Reshaping a nanobody against a Caenorhabditis ankyrin repeat protein

The starting design is a nanobody that sits against a largely helical part of an ANK_REP_REGION domain-containing protein from Caenorhabditis. The target sequence may be just one domain of that protein.

Target: MPAAAEEKATAMLLQCIENGRVDILCSILSQMKNKADFHEQVDVICCSEGTLLHIAVTLDSTDTVSALLANGVNACVQNNEGKTAFQCCKSDAVRNAFVQEVLRAITMSK

Starting nanobody: QVKLEESGGGLVQAGGSLRLSCAASGRNVDELHYGWFRQTPGKERELVAAILAESGYTHYADSVKGRFTISRDNAKSTVYLQMNSLKPEDTAVYYCAAANLRYGLRYWGPGTQVTVSS

Predicted starting complex, target first:
């Protein structure tokens, strides 16, 4: 068992992000959201870029950024350069994904 | 618990200016994303402006670009909406809203009336 064991949903999520498999990413995140160790796996510095969200931003992937934000990843984590994922955005399309998620969160029905 | 309270609304002549304030109290209010929304009777609330946490990145509705400015003062835990060149169509109840994306929490103030006379 690859738990390998332990391991980590972080590695699976990273692989989905790097391969552009947003469909699989969303499925995994959906299954993890209610588990106690969700944030320990999704908010960790896991590569030189930073967290999963930093990697999504570096790849300039609006769909991946939107999916991560919609599932509650911590956008405030700073990478080893002291930057949040938002500060690493390369395009206005990705910046707009953050704005749209903020708007969705504010306007969502109670 | 986060509470938001707007102030600074009132009656103003077309072409005039007002500054709205949204005072936030509670834990971690400086980490929240904020927005100003407005609503006229019988219509849905519409976004006016938003300011993101951390970066201070701002976003505006097309109808207010160049006339309104959103800003935040973390020392006072207050978000502002400076409204210049006001038009009668800006008449509405203005609401401050805040969100924490990490936990899906959102907060609304009770609103403040802005009335722009022609």
């Amino acid at each position: 068992m690859p738990a390998a064991a332990e391991e980590k949903a972080t590695a699976m999520l990273l692989q989905c992000i790097e391969n552009g498999r947003v469909d699989i990413l969303c499925s995994i995140l959906s299954q993890m959201k209610n588990k106690a160790d969700f944030h320990e796996q999704v908010d960790v510095i896991c590569c030189s870029e930073g967290t999963l969200l930093h990697i999504a931003v570096t790849l300039d992937s609006t769909d991946t950024v939107s999916a991560l934000l919609a599932n509650g990843v911590n956008a405030c984590v700073q990478n080893n350069e002291g930057k949040t994922a938002f500060q690493c955005c390369k395009s206005d399309a990705v910046r707009n994904a953050f704005v749209q998620e903020v708007l969705r969160a504010i306007t969502m029905s109670k | 618990q986060v509470k938001l309270e707007e102030s600074g609304g009132g009656l103003v002549q077309a072409g005039g200016s007002l500054r709205l304030s949204c005072a936030a109290s509670g834990r971690n209010v400086d980490e929240l994303h904020y927005g100003w929304f407005r609503q006229t009777p019988g219509k849905e609330r519409e976004l006016v402006a938003a300011i993101l946490a951390e970066s201070g990145y701002t976003h505006y509705a097309d109808s207010v670009k160049g006339r309104f400015t959103i800003s935040r003062d973390n020392a006072k835990s207050t978000v502002y909406l400076q409204m210049n060149s006001l038009k009668p169509e800006d008449t509405a109840v203005y609401y401050c809203a805040a969100a924490n994306l990490r936990y899906g929490l959102r907060y609304w103030g009770p609103g403040t009336q802005v009335t722009v006379s022609s």

Residues are numbered sequentially along each chain, not by an antibody scheme. The binder's CDR2 loop lies over target F86 and V99, while CDR3 and nearby framework residues gather around target V102 and I106. Binder R102 forms a salt bridge with target D43. All structures and changes in binding here come from computation, not measurement.

Every swap is in the binder. Each round is compared with the running best, initially the starting design, and its swaps are carried forward only where stated.

Round 1. What does N28→G do in CDR1?

Prediction: Affinity is expected to stay about the same. The asparagine has no steady contact with the target, so there may be little to lose, though the variant's placement is uncertain.

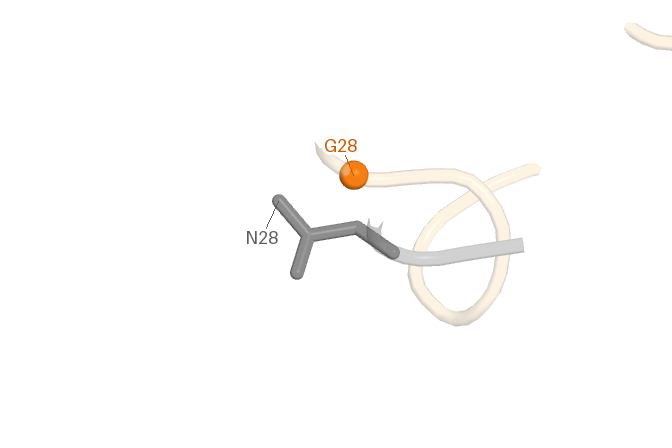
N28→G, with no target residue near enough to draw; close-ups show old side chains in gray, new ones in orange and target residues in blue. These views use one predicted model apiece and draw its polar contacts as dashes; the text counts only contacts that most of the models share.

Round 2. How does L101→I fare in CDR3?

Prediction: Predicted affinity holds level. The leucine rests against target E101 and V102. Isoleucine is equally large and similarly hydrophobic, but its contacts cannot be reliably modelled.

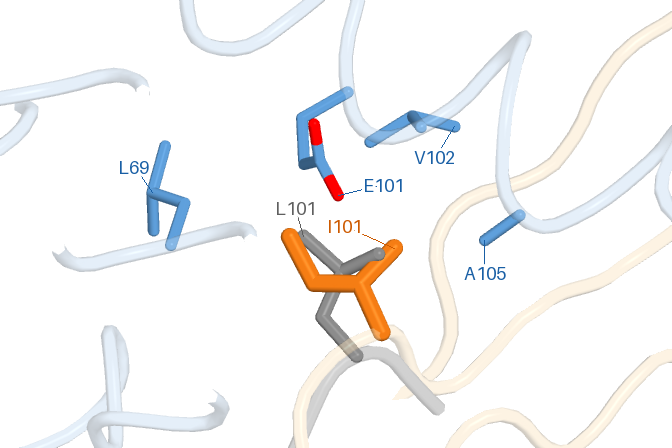
L101→I beside target L69, E101, V102 and A105.

Round 3. What follows from R106→I in CDR3?

Prediction: The swap is expected to reduce affinity. The arginine lies along target I106, M108, S109 and K110 and hydrogen-bonds to the M108 backbone. The new pose is uncertain, but isoleucine lacks both that reach and a side-chain hydrogen-bond donor.

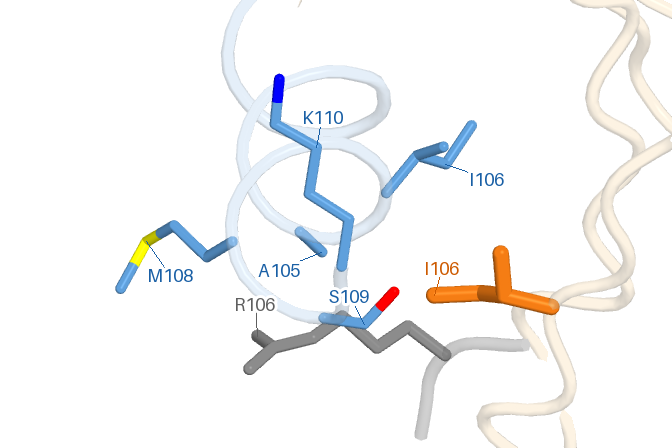
R106→I beside target I106, M108, S109 and K110.

Round 4. What about S55→D in CDR2 together with L101→M?

Prediction: Little change in affinity is expected. The aspartate gives up the serine's contact with target F86, while the methionine keeps target V102 but not E101. Those contacts may be dispensable, or the swaps may offset each other.

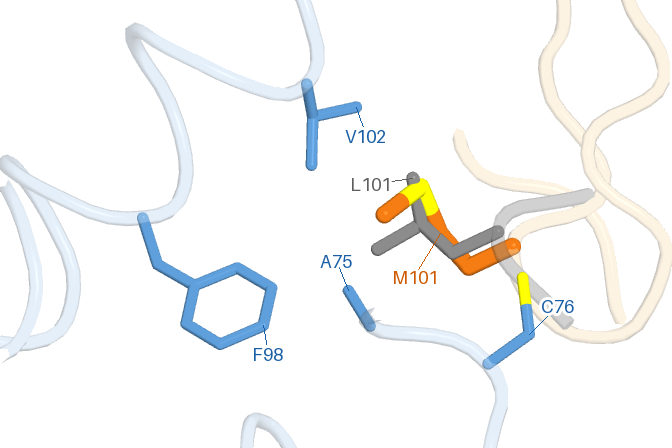
L101→M near target F98 and V102, with the old binder laid onto the new pose.

Round 5. How does the pair L101→G and R102→E compare?

Prediction: This is expected to be a weaker binder. Glycine removes the side chain touching target E101 and V102, and glutamate puts a negative charge where arginine pairs with target D43. Either could be costly, and the variant has no dependable pose to settle which.

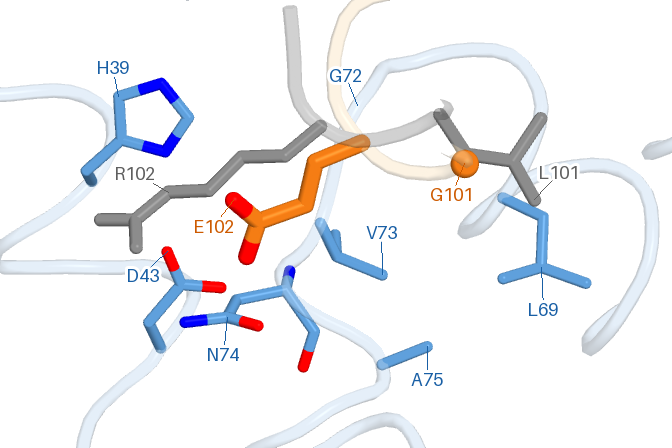
L101→G and R102→E near target H39, D43 and N74, with the variant laid onto the earlier pose.

Round 6. What happens with Y57→G in CDR2?

Prediction: Predicted affinity falls. The tyrosine covers target F86, R95 and V99. Glycine plausibly leaves that patch bare, although the resulting arrangement is unclear.

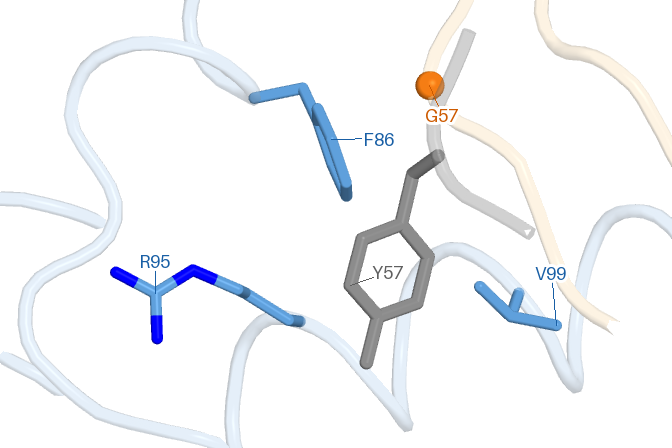
Y57→G beside target F86, R95 and V99.

Round 7. What does A99→V do in CDR3?

Prediction: It is expected to enhance affinity, and it joins the running best. The alanine touches target I106, and valine reaches target A105 as well. Its extra methyl groups probably fill hydrophobic space against the helix.

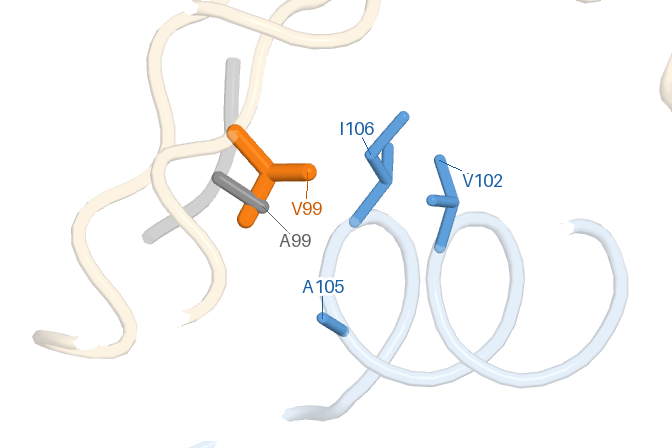
A99→V beside target V102, A105 and I106.

Round 8. How about A97→Q, nearby in CDR3?

Prediction: A weaker binder is expected. The alanine now only grazes target I106. A longer, polar glutamine may fit poorly beside that hydrophobic residue, but the model cannot place the variant with confidence.

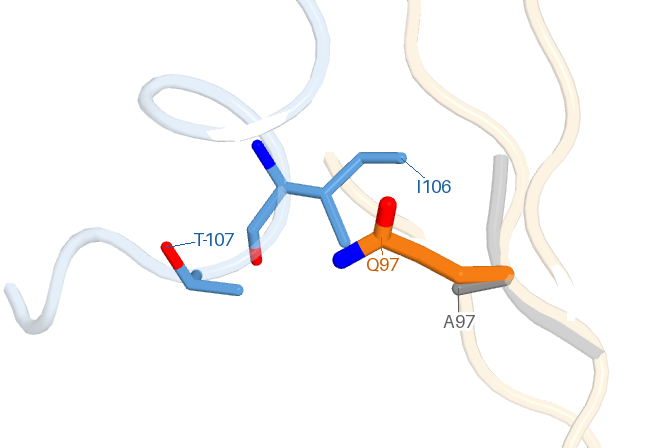
A97→Q near target I106 and T107, with the variant laid onto the earlier pose.

Round 9. What comes of V29→F in CDR1 with E54→G in CDR2?

Prediction: Predicted affinity rises, and both swaps are carried forward. Position 29 has no steady target contact before or after, and the glycine only brushes target T84, where the glutamate rested. These contacts do not explain the gain, and neither swap can be credited alone.

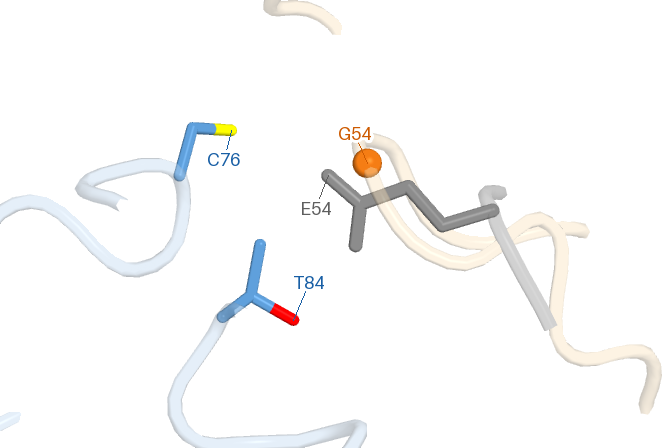
E54→G near target C76 and T84.

Round 10. What if N28→G is paired with Y34→F in CDR1?

Prediction: The pair is expected to make a stronger binder, and both enter the running best. Position 28 still makes no steady contact, and position 34 skims target I106 with or without its hydroxyl, so the cause is unclear. N28→G alone was neutral, but in an earlier design, so Y34→F is not isolated.

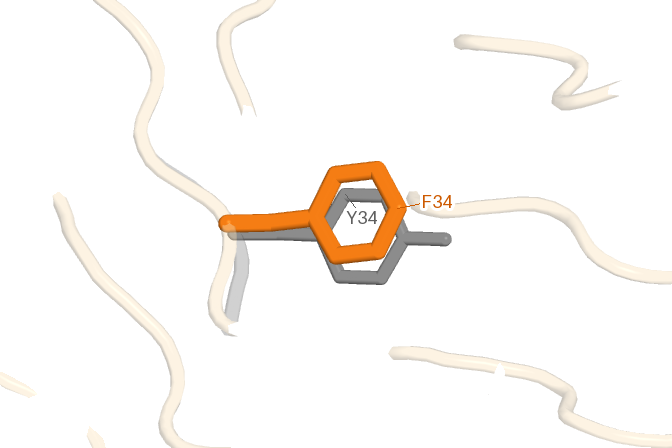
Y34→F, with no target residue near enough to draw.

Round 11. How do S55→G and Y57→R fare together?

Prediction: They are expected to reduce affinity. Position 55 trades target F86 for a faint touch on Q87. The arginine keeps target F86 and R95 but loses V99, and its positive charge sits close to that of R95. These changes may outweigh new contacts from binder L52 to target F98 and V99, and a backbone hydrogen bond from binder G54 to target T84.

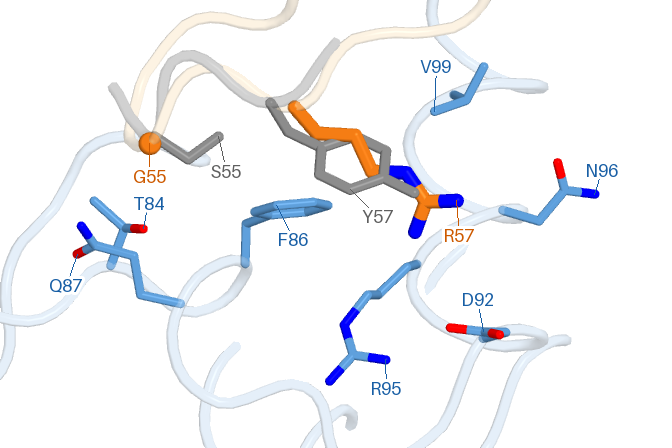
S55→G and Y57→R near target F86, Q87, R95 and V99.

Round 12. What is the effect of S55→L with R106→W?

Prediction: Predicted affinity falls sharply. The serine sits against target F86, while the arginine lines target A105, I106 and M108 and hydrogen-bonds to the M108 backbone. Bulkier hydrophobic replacements might disturb either site, but no reliable pose emerges.

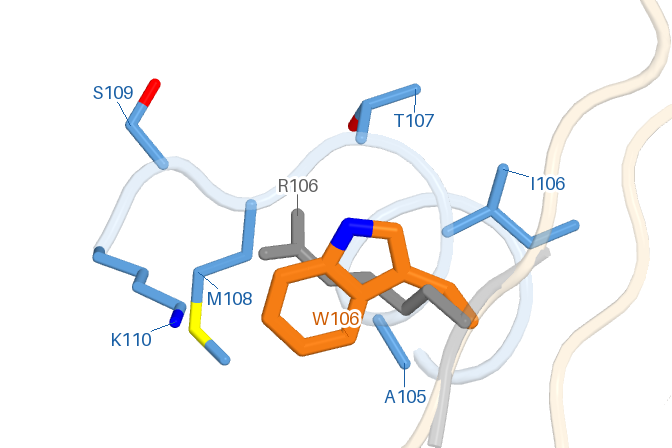
R106→W near target A105, I106 and M108, with the variant laid onto the earlier pose.

Round 13. What does L101→Y do?

Prediction: This is expected to be a much weaker binder. The leucine touches target V102, whereas the tyrosine also reaches target L69, E101 and A105 and hydrogen-bonds to the backbone of E101 and V102. Meanwhile, binder R102 loses target N74 and binder Y103 loses target H39. The ring may win its contacts by displacing the rest of CDR3.

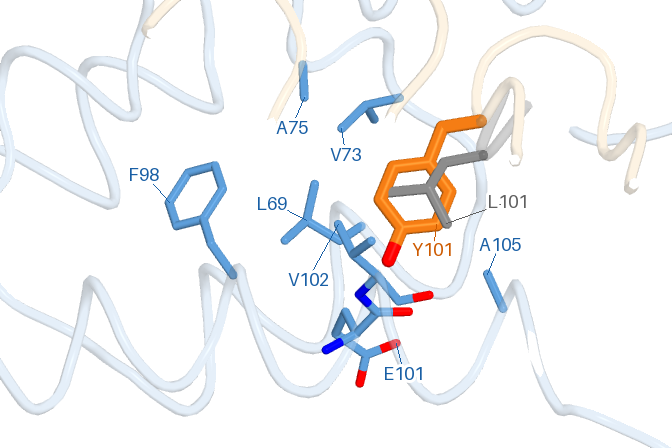
L101→Y beside target L69, E101, V102 and A105.

Round 14. What about D30→G in CDR1 with G56→D in CDR2?

Prediction: Affinity is expected to drop. Position 30 grazes target C76 either way, and position 56 has no steady contact. The contacts offer no explanation, though adding or removing glycine can alter a loop's shape.

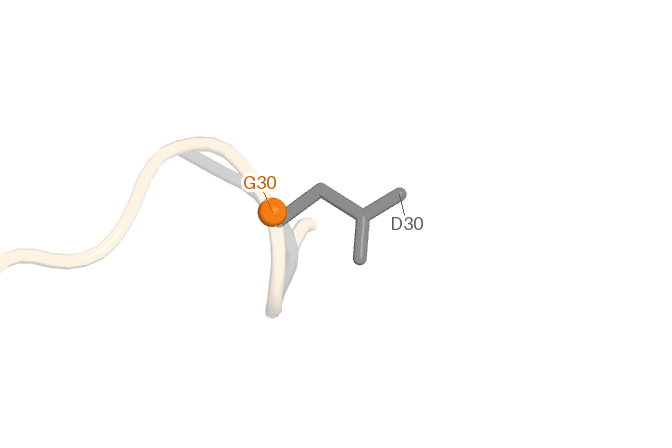
D30→G, with no target residue near enough to draw.

Round 15. How does Y57→W compare?

Prediction: The swap is expected to reduce affinity. Tryptophan meets the same target residues as tyrosine: F86, R95 and V99. The contacts therefore leave the loss unexplained, although the larger ring may fit less comfortably.

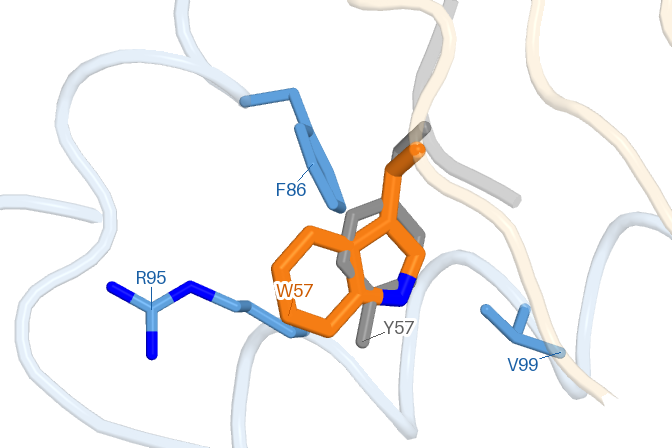
Y57→W beside target F86, R95 and V99.

Round 16. What follows from R102→L?

Prediction: Predicted affinity falls. Leucine keeps target N74 but loses H39 and the salt bridge to D43. Binder Y103 also leaves target H39, while binder L101 gains target E101. This polar site appears to suit a long, positively charged side chain.

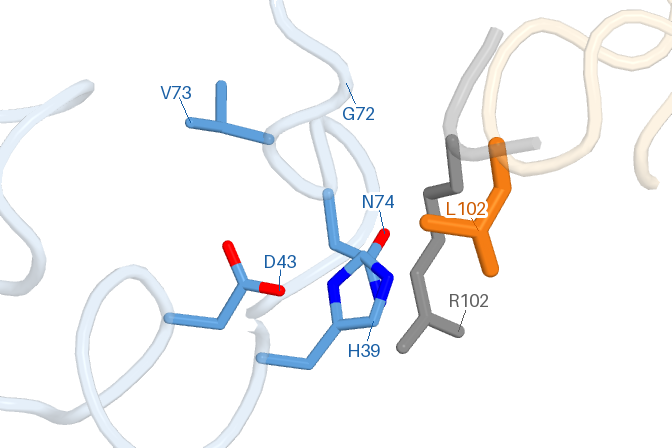
R102→L beside target H39, D43 and N74.

Round 17. How do Y57→Q and H59→M fare in CDR2?

Prediction: The pair is expected to bind more weakly. Glutamine retains target F86 but loses R95 and V99, while methionine touches target V99 just as histidine does. Losing the tyrosine ring is a plausible cause, though the methionine may contribute.

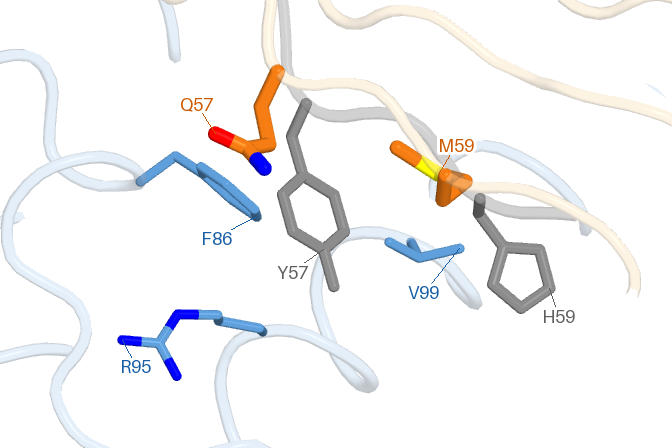
Y57→Q and H59→M near target F86, R95 and V99.

Round 18. What does T58→A do in CDR2?

Prediction: It is expected to enhance affinity, and it is carried forward. Neither side chain has steady contact with the target. The benefit may be indirect, perhaps through the positioning of binder Y57 and H59 on either side.

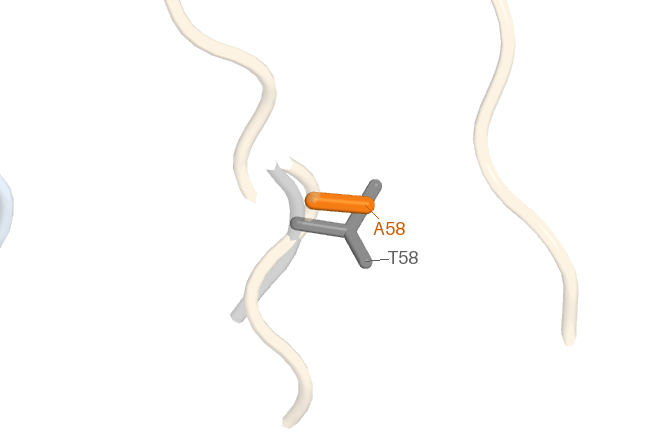
T58→A, with no target residue near enough to draw.

Round 19. What happens with R102→K and R106→E together?

Prediction: Predicted affinity falls steeply. Lysine keeps the positive charge and the contact with target H39, yet loses N74 and the D43 salt bridge. Glutamate only skims target A105, I106, M108 and K110, where arginine lay firmly against the first three. Binder L101 also loses target V102, and binder Y103 loses target H39, suggesting a broad loosening of CDR3.

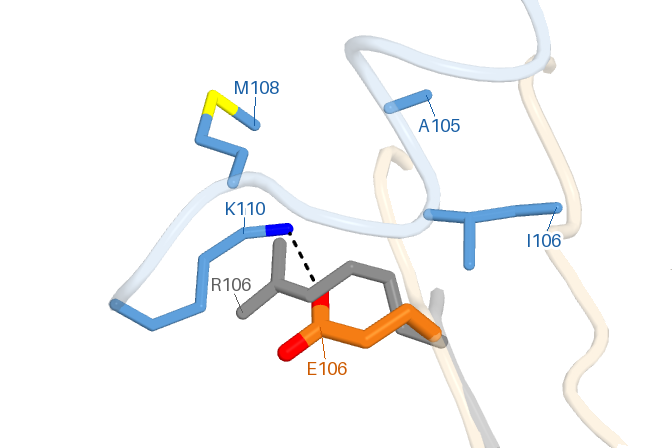
R106→E near target A105, I106, M108 and K110.

The best design overall comes from round 18 and carries N28→G, V29→F, Y34→F, E54→G, T58→A and A99→V. It is expected to be a much stronger binder than the start, and its interface is modelled with confidence.

Final nanobody: QVKLEESGGGLVQAGGSLRLSCAASGRGFDELHFGWFRQTPGKERELVAAILAGSGYAHYADSVKGRFTISRDNAKSTVYLQMNSLKPEDTAVYYCAAVNLRYGLRYWGPGTQVTVSS

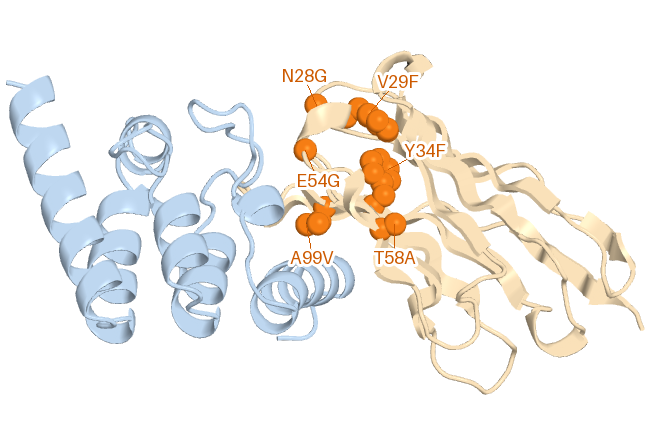
The final complex, with the target in pale blue, the binder in pale orange and side chains that differ from the start as orange spheres.

The predictions favor a snug hydrophobic fit along the target helix running from V99 to T107. Binder V99 covers target A105 and I106, supported by framework F37, L47 and W108 along the helix, while binder H33, L52 and L101 meet target V102. They favor a small residue at binder position 97 and a medium hydrophobic one at 101, where tyrosine fares badly despite its added contacts.

Around that core, the predictions favor tyrosine at binder position 57, over target F86 and V99, and arginines at binder positions 102 and 106, the first paired with target D43 and the second lying along target A105, I106 and M108. Every variant that replaces one of these three is predicted to bind more weakly, so avoid losing the arginines' reach and charge, resizing the tyrosine or putting a positive charge beside target R95. The remaining predicted gains come from CDR1 and CDR2 positions with little or no direct target contact.